Scientist: Which surface of the target, a bacterial DUF302 domain-containing protein, does this nanobody cover?

Colleague: A helix and the edge of a neighboring strand, where hydrophobic side chains lie among charged ones. The structures and binding effects we discuss all come from computer prediction, not from experiments.

Scientist: The target sequence is: MNSALKTWLIPLALLTPALALTPQSPRPPLEFQVESRYDFDSTVAAIIAEAPAHKFTVLKVHEMSKTLAERGFPRKEPATIIEVCNAKAASTALNLDIRSGLMMPCPVMVYQKEGRTYVMTNDTRILSDFYTGGAPMKLTGQDVYLALTKILNAVKK

The starting nanobody, our first template, is: QVQLQESGGGLVQAGGSLRLSCAASGRTYSILAMGWFRKAPGKEREFVAAINLRDGSTYYADSVKGRFAFSRDNAKNTVYLQMNSLKPEDTAVYYCVASLSVDGKYSPPELYNYWGQGTQVTVSS

A model of the two together, with the target as the first chain:
């Protein structure tokens, strides 16, 4: 009478390794972007000019390609990061979860690839997926997403 | 790349006036603030004045407040510093400066990414 113990181990072991080996689906992108109808320099200028209309202050412009070239790492194609801040949204998100400050200020990146100019930024709708704060954090992320979308759409093809 | 070109320096007697000009060229859309520093012989560089180009706010060192005033011509990417009631202690090389940042104080020289060549202002007694 020794056959009952062997049947209990085999089914569980076979199921567990198969589930553990299932590939994970790729994560959705954490960013969104548009292709600009303008060249690189005109796109950067237009984003800087548009941000205040949507309650964003432009705090800093990073001439990233210039910085990298000066340090011995030139790029063939330019890239610039524009730091924008909505103080009300930032205050709300920080009060809900201080770790949300790692997503601040919002970077708006302008870059060129294969002769085309693109503008991309973080999809702030994901804030409630990474941080606490429930419905208020979700609403804050959605409001910032909509405002950033309007800024990017100002240059969109 | 941004280039700054100063003009308007010179010799003036005490109590007189000068107007400094600074014209920016190149990728001027990235400039968020402009200002002036000065260096007199035997002294460290001293903050004089700055303007936030996004909202027009002005900032002055206490030693020049009430005597110096900013204006600007946005069409020419040019700022002006009107210097009135000049004193011998205002004698210095005046440097135009530009910053790609408005997040912080305006007086630290490390905040300024671009510097002009300087223009001499000499105030005789």
């Amino acid at each position: 009478m020794n056959s009952a113990l062997k049947t209990w181990l085999i089914p569980l072991a076979l199921l567990t390794p198969a589930l553990a080996l299932t590939p994970q689906s790729p994560r959705p992108p954490l960013e969104f972007q548009v292709e600009s109808r303008y060249d690189f320099d005109s796109t950067v200028a237009a984003i800087i000019a548009e941000a205040p209309a949507h309650k964003f202050t432009v705090l800093k412009v990073h001439e990233m390609s210039k910085t990298l070239a000066e340090r011995g790492f030139p790029r063939k194609e330019p890239a610039t990061i524009i730091e924008v801040c909505n103080a009300k949204a930032a205050s709300t998100a920080l009060n809900l979860d201080i770790r949300s400050g790692l997503m601040m200020p919002c970077p708006v990146m302008v870059y060129q690839k294969e002769g085309r100019t693109y503008v991309m930024t973080n999809d702030t709708r994901i804030l409630s997926d990474f941080y606490t704060g429930g419905a208020p954090m979700k609403l804050t992320g959605q409001d910032v997403y909509l405002a950033l979308t309007k800024i990017l759409n100002a240059v969109k093809k | 790349q941004v280039q700054l070109q100063e003009s308007g320096g010179g010799l003036v007697q005490a109590g007189g006036s000068l107007r400094l000009s600074c014209a920016a060229s190149g990728r001027t859309y990235s400039i968020l603030a402009m200002g002036w520093f000065r260096k007199a012989p035997g002294k460290e560089r001293e903050f004089v004045a700055a303007i936030n180009l996004r909202d027009g706010s002005t900032y002055y060192a206490d030693s020049v407040k009430g005597r110096f005033a900013f204006s600007r011509d946005n069409a020419k990417n040019t700022v002006y510093l009107q210097m009135n009631s000049l004193k011998p202690e205002d004698t210095a090389v005046y440097y135009c400066v530009a910053s790609l940042s408005v997040d912080g104080k305006y007086s630290p020289p490390e905040l300024y990414n671009y510097w002009g060549q300087g223009t001499q202002v000499t105030v005789s007694s």

Numbering runs sequentially along each chain, with no antibody scheme. What does Tyr29Leu/Leu100Met do? The binder's Tyr29, in CDR1, hydrogen-bonds to target Asp41 and lies against Val44 and Ala45. Its Leu100, in CDR3, pairs backbones with target Val61 and touches Glu63.

Colleague: A large predicted loss, with no reliable placement on the target. Leucine cannot make tyrosine's hydrogen bond, which may matter in this template, but the replacements cannot be judged separately.

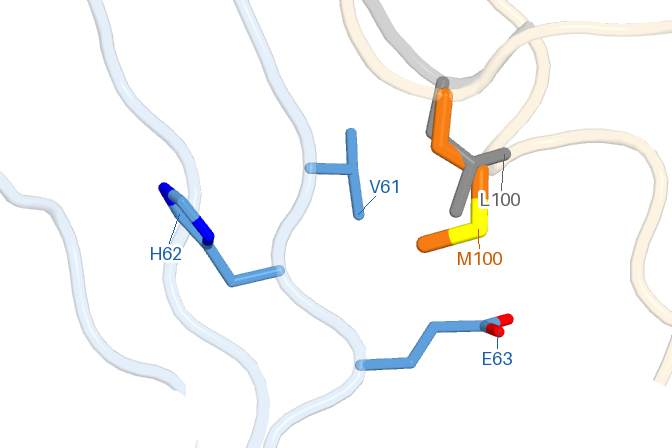
Leu100Met laid onto the template's pose near target Val61, His62 and Glu63, with the old side chain gray, the new one orange and target residues blue. Here and below, any dashes link polar atoms that lie close in one sampled model; the discussion ignores those that don't recur across predictions.

Scientist: And Arg54Ser/Ser101Glu? Arg54, in CDR2, hydrogen-bonds to the backbone of target Ile48, and Ser101, in CDR3, rests on target Lys60.

Colleague: That is predicted to be strongly deleterious, and the docking is uncertain. Glutamate might seem suited to a lysine neighbor, but nothing here shows such a pairing.

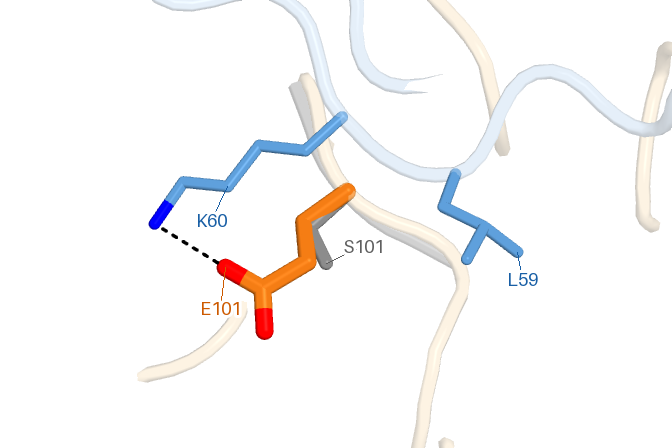
Ser101Glu beside target Leu59 and Lys60.

Scientist: What about Tyr29Lys/Tyr114Arg? Tyr29 sits on the helix, while CDR3's Tyr114 hydrogen-bonds to target Glu63 and leans on Lys66.

Colleague: Another large predicted loss, without a dependable complex. Both new side chains could in principle meet acidic partners, but giving up the aromatic rings may cost more.

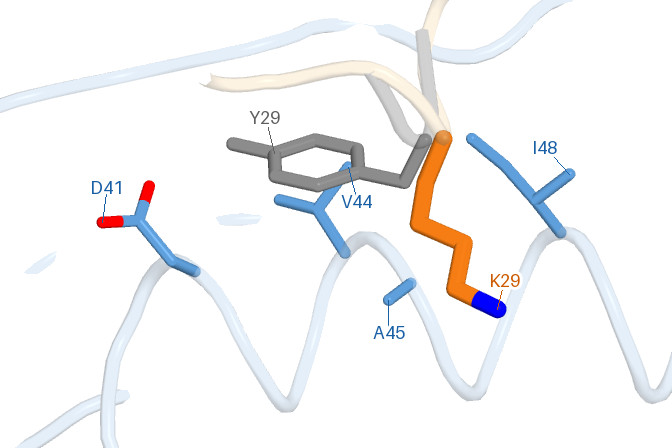
Tyr29Lys laid onto the template's pose near target Asp41, Val44, Ala45 and Ile48.

Scientist: Ser101Tyr/Tyr114Pro changes the residues touching target Lys60 and Glu63, respectively. How does it fare?

Colleague: It is predicted to be highly deleterious, and no clear binding mode emerges. Tyrosine may crowd the strand, while proline lacks the old hydroxyl and restricts the loop's backbone.

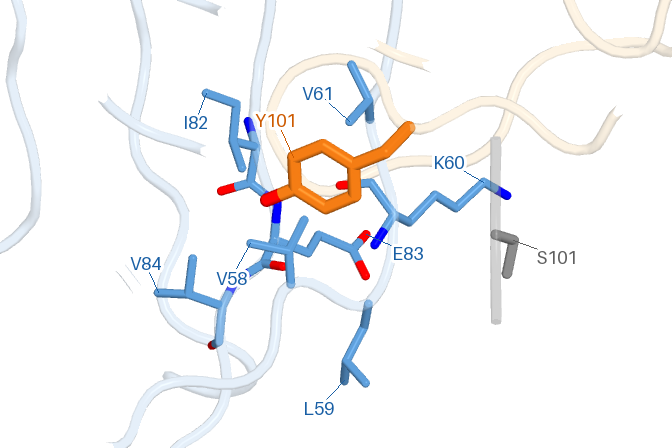
Ser101Tyr laid onto the template's pose near target Val58 to Val61 and Ile82 to Val84.

Scientist: Take Val102Met/Tyr114Arg. CDR3's Val102 packs against target Leu59 and pairs with its backbone, and Tyr114 meets Glu63 and Lys66.

Colleague: The predicted loss is large, with the binder's position unresolved. Valine's branched shape favors an extended backbone, which may help the pairing. Arginine might also be repelled by target Lys66.

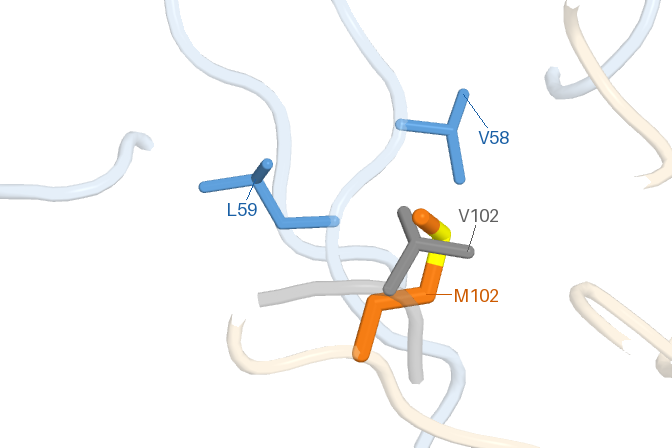
Val102Met laid onto the template's pose near target Val58 and Leu59.

Scientist: And Arg27Asn/Leu100Ile? Arg27, in CDR1, forms a salt bridge with target Asp41, and Leu100 pairs with Val61.

Colleague: Strongly deleterious, by prediction, with no trustworthy pose. Asparagine cannot form a salt bridge, and isoleucine moves bulk toward the backbone. Either could contribute.

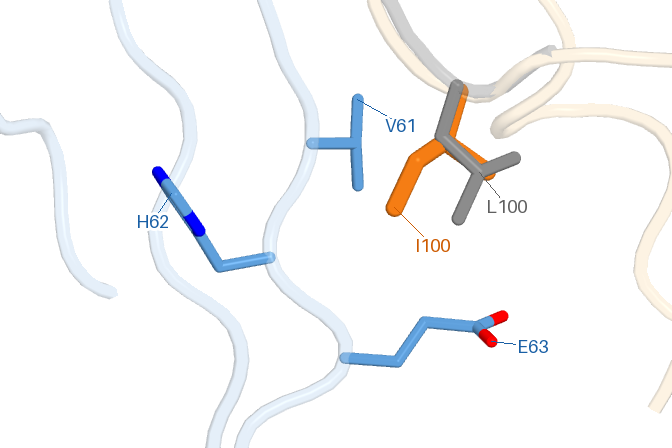
Leu100Ile laid onto the template's pose near target Val61, His62 and Glu63.

Scientist: What of Tyr29Arg/Asp103Ser? Tyr29 covers part of the helix, and CDR3's Asp103 touches target Leu59.

Colleague: This design brings a large predicted loss and finds no convincing seat. Arginine may suit target Asp41 but not hydrophobic Val44 and Ala45, and serine offers Leu59 less surface.

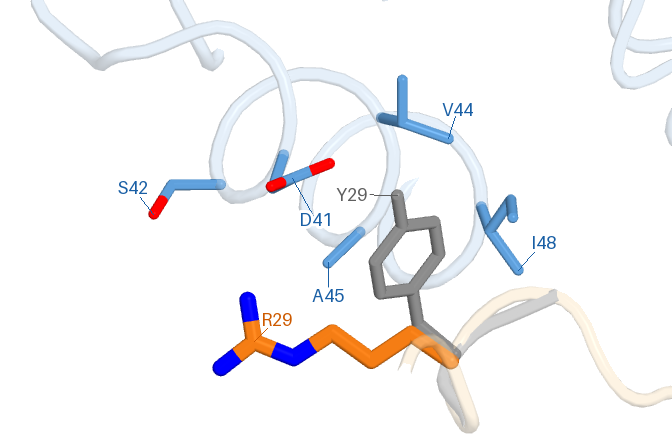
Tyr29Arg laid onto the template's pose near target Asp41, Ser42, Val44, Ala45 and Ile48.

Scientist: Tyr29Glu/Leu100Pro alters the hydrogen-bond partners of target Asp41 and Val61. What follows?

Colleague: A steep predicted loss, again without a reliable complex. Glutamate would face a like charge, and proline has no amide hydrogen for strand pairing, so both are plausible causes.

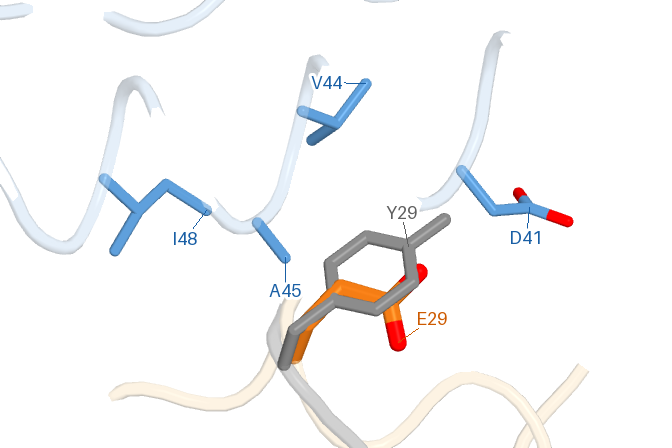
Tyr29Glu laid onto the template's pose near target Asp41, Val44, Ala45 and Ile48.

Scientist: How about Arg27Lys/Val102Asp, at the salt bridge to target Asp41 and the packing against Leu59?

Colleague: It is predicted to be deleterious, though less severely, and its placement is doubtful. Lysine keeps the charge, but aspartate is probably a poor neighbor for leucine.

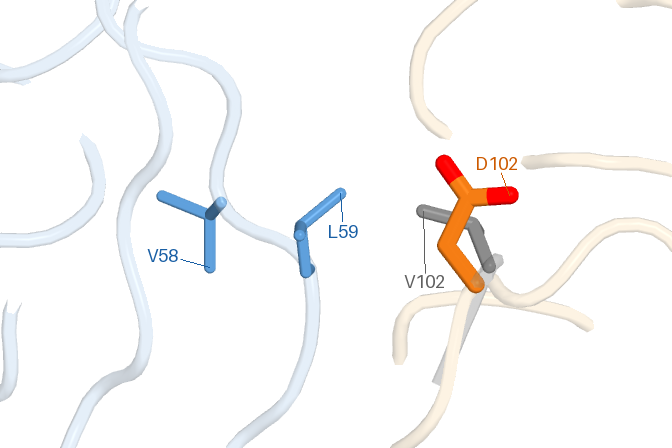
Val102Asp beside target Val58 and Leu59.

Scientist: And Arg27Lys/Ser101Asn, where the old residues meet target Asp41 and Lys60?

Colleague: Modest as the replacements look, the predicted loss is large, with no settled pose. Arginine's broad charged group or serine's small size may matter.

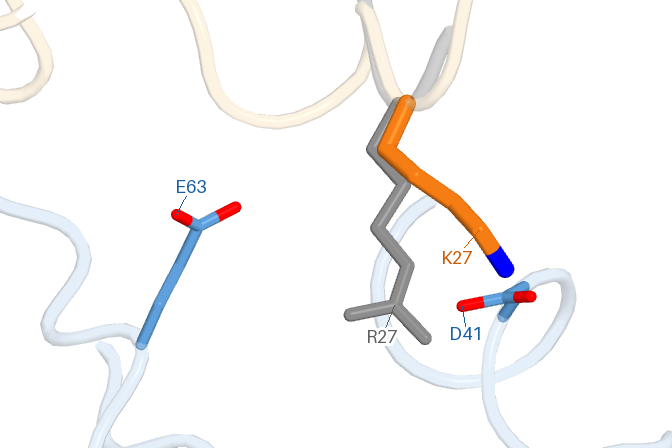
Arg27Lys laid onto the template's pose near target Asp41 and Glu63.

Scientist: Consider Tyr29Phe/Leu32Met. Tyr29 bonds to target Asp41, and CDR1's Leu32 lies against Val58 and Lys60.

Colleague: That is a predicted loss, and the docking remains uncertain. Phenylalanine drops only the hydroxyl, hinting that this template uses the hydrogen bond, although the more flexible methionine could be responsible. The starting design is still the template.

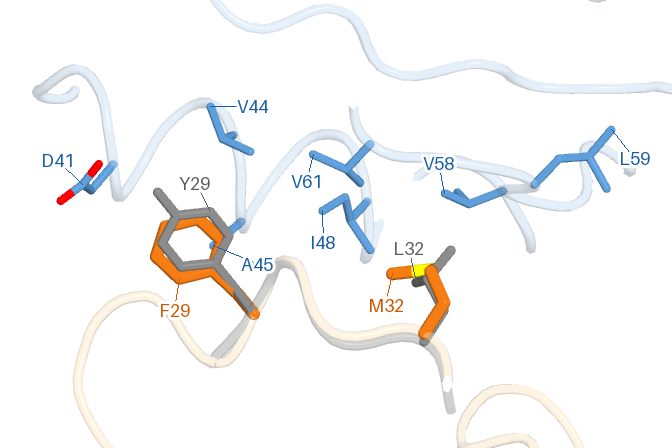
Tyr29Phe/Leu32Met near target Asp41, Val44, Ala45, Ile48, Val58, Leu59 and Val61.

Scientist: What about Arg54Gln/Leu100Met? Arg54 reaches the backbone of target Ile48, while Leu100 pairs with Val61 and touches Glu63.

Colleague: This is predicted to be beneficial and becomes the template. Gln54 packs against target Val58 and hydrogen-bonds to its backbone. Met100 keeps leucine's contacts, though the binder's Tyr114 loses its bond to target Glu63. Moving CDR2's grip from helix to strand may help, but neither replacement can take sole credit.

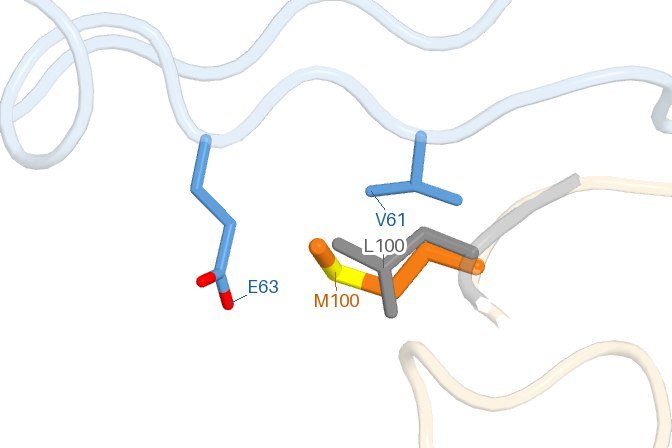
Leu100Met beside target Val61 and Glu63.

Scientist: On that template, what does Tyr29Leu/Ser30Trp do? Tyr29 holds the helix around target Asp41, and CDR1's Ser30 touches Val61.

Colleague: It gives a predicted gain, and both replacements carry forward. Leu29 touches only target Ala45, but Trp30 spreads across Phe40, Asp41, Val44, Ala45, Glu63 and Thr80, and hydrogen-bonds to the backbone of Asp41. Met100 now packs against target Val61, and Tyr114 regains its bond to Glu63. The broad indole ring probably takes over tyrosine's anchoring role, which could explain why Leu29 is tolerated now and appeared in a losing design earlier.

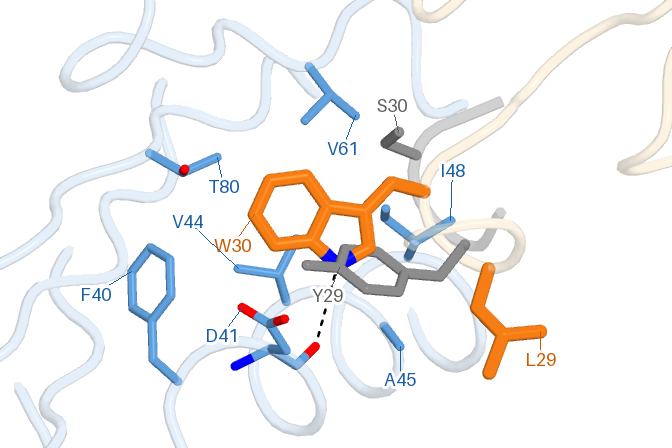
Ser30Trp/Tyr29Leu near target Phe40, Asp41, Val44, Ala45, Ile48, Val61 and Thr80.

Scientist: And Asp103Glu/Pro108Ser, both in CDR3? Asp103 now only grazes target Leu59, and Pro108 has no lasting contact.

Colleague: The pair is predicted to be beneficial, making a new template. Glu103 packs against target Leu59, despite lying near the like charge of Glu83, while Ser108 stays off the target. Trp30 adds target Ile48 and Val61, and Leu32 gives up a contact with Val61. Glutamate's extra reach may help, or serine may let the loop settle differently.

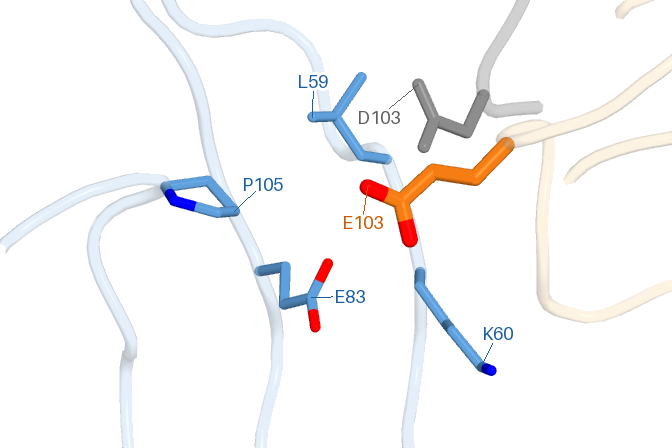
Asp103Glu near target Leu59, Lys60, Glu83 and Pro105.

Scientist: What happens with Arg27His/Val102Lys? Arg27 now forms salt bridges with target Asp41 and Glu63, and Val102 still lies along Leu59.

Colleague: A large predicted loss. His27 hydrogen-bonds to and touches Asp41, but the salt bridges vanish. Lys102 keeps valine's contacts. The binder's Gln1 gains contact with target Lys66, while Tyr114 loses a hydrogen bond to that lysine and Gln54 loses its bond to Val58. Shorter, mostly neutral histidine probably cannot span the acids, though Lys102 may share the blame.

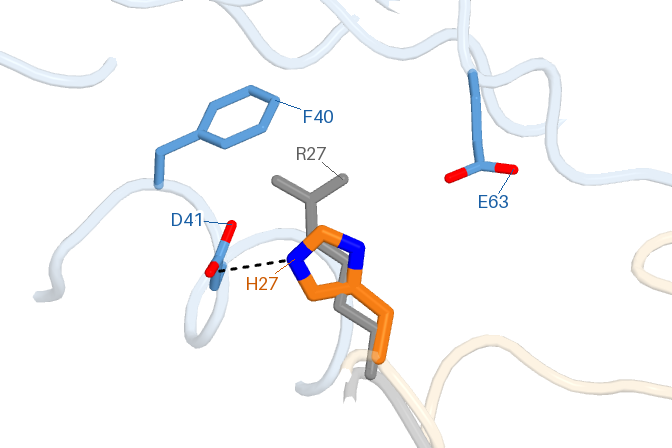
Arg27His near target Phe40, Asp41 and Glu63.

Scientist: And Leu29Tyr/Glu103Ala? Leu29 touches target Ala45, and Glu103 rests on Leu59 near Glu83.

Colleague: That is predicted to be strongly deleterious. Tyr29 merely brushes target Ala45 and Ile48, Ala103 hardly reaches Leu59, and Trp30 loses Val61. Tyrosine may no longer fit well beside tryptophan, and any relief from charge repulsion is not enough to offset the pair's cost.

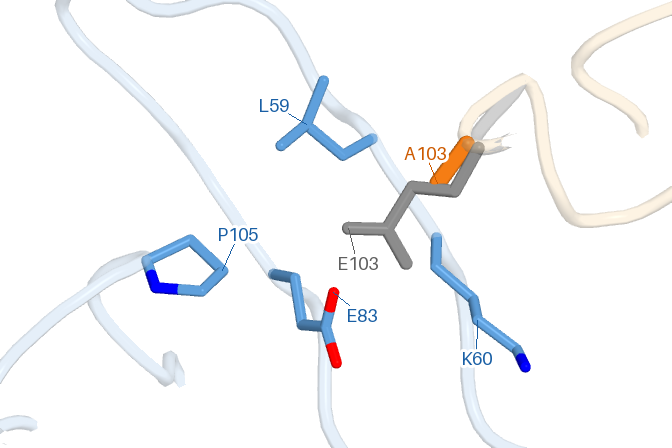
Glu103Ala near target Leu59, Lys60, Glu83 and Pro105.

Scientist: How does Leu29Pro/Glu103Arg fare, at those same contacts with target Ala45 and Leu59?

Colleague: The predicted loss is large, and the binder has no reliable placement. Arginine might complement target Glu83, but proline could distort the loop next to Trp30, so the charge reversal cannot be judged alone.

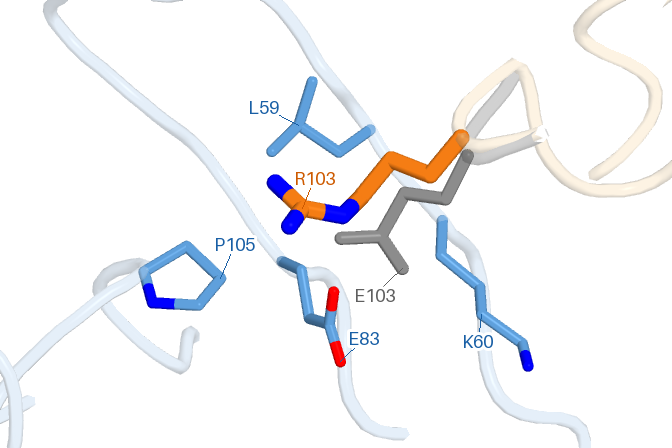
Glu103Arg laid onto the template's pose near target Leu59, Lys60, Glu83 and Pro105.

Scientist: What about Trp30Thr/Met100Leu? Trp30 spans the target's helix and strand, while Met100 pairs with Val61 and packs against it and Glu63.

Colleague: It is predicted to be highly deleterious. Threonine touches only target Ile48. Leu100 keeps the backbone bond and the Glu63 contact but no longer packs against Val61. Losing tryptophan's broad coverage is the likelier cause, though it is not isolated.

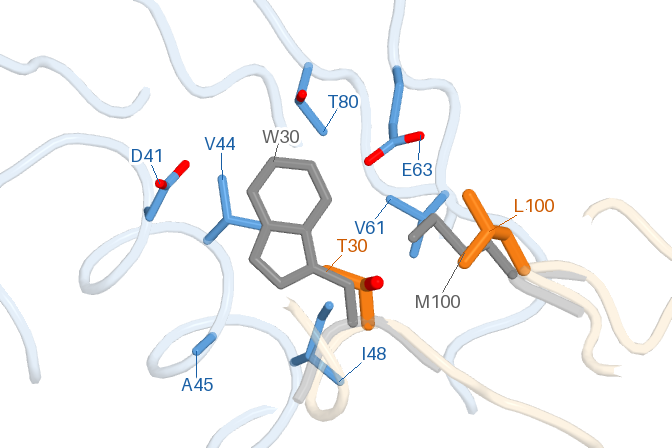
Trp30Thr/Met100Leu near target Asp41, Val44, Ala45, Ile48, Val61, Glu63 and Thr80.

Scientist: Which design is best overall?

Colleague: The one carrying Tyr29Leu/Ser30Trp/Arg54Gln/Leu100Met/Asp103Glu/Pro108Ser, a large predicted gain over the start, with a confidently modelled interface. Its sequence is: QVQLQESGGGLVQAGGSLRLSCAASGRTLWILAMGWFRKAPGKEREFVAAINLQDGSTYYADSVKGRFAFSRDNAKNTVYLQMNSLKPEDTAVYYCVASMSVEGKYSSPELYNYWGQGTQVTVSS

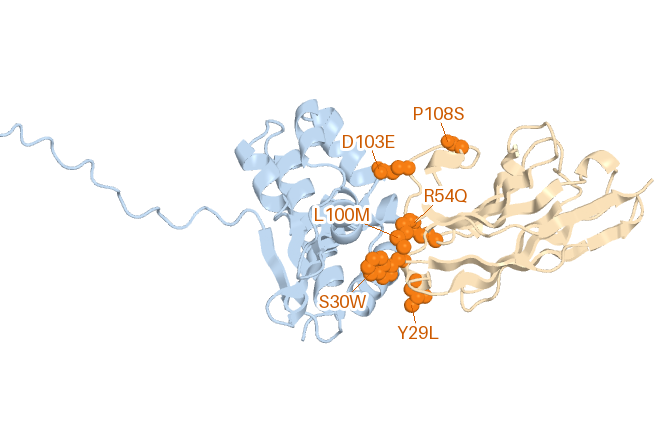
The final complex, with the target pale blue, the binder pale orange and side chains that differ from the start as orange spheres.

Scientist: So what does this target want from a binder?

Colleague: The predictions favor a large aromatic at binder position 30, covering the largely hydrophobic patch from target Phe40, Val44, Ala45 and Ile48 across to Val61, with leucine beside it at 29. They favor arginine at 27 for target Asp41 and Glu63, and tyrosine at 114 for Glu63 and Lys66.

Along the strand, they favor backbone pairing from binder Met100 and Val102 to target Val61 and Leu59, with a small residue at 101. Binder Leu32 and Gln54 cover target Val58, and Glu103 is long enough to reach Leu59.

They argue against shrinking Trp30, removing Arg27, putting a charge at 102, or placing proline at 29, 100 or 114. Because replacements come in pairs, these preferences are inferences, and position 29 suggests that the best side chain can depend on its neighbors.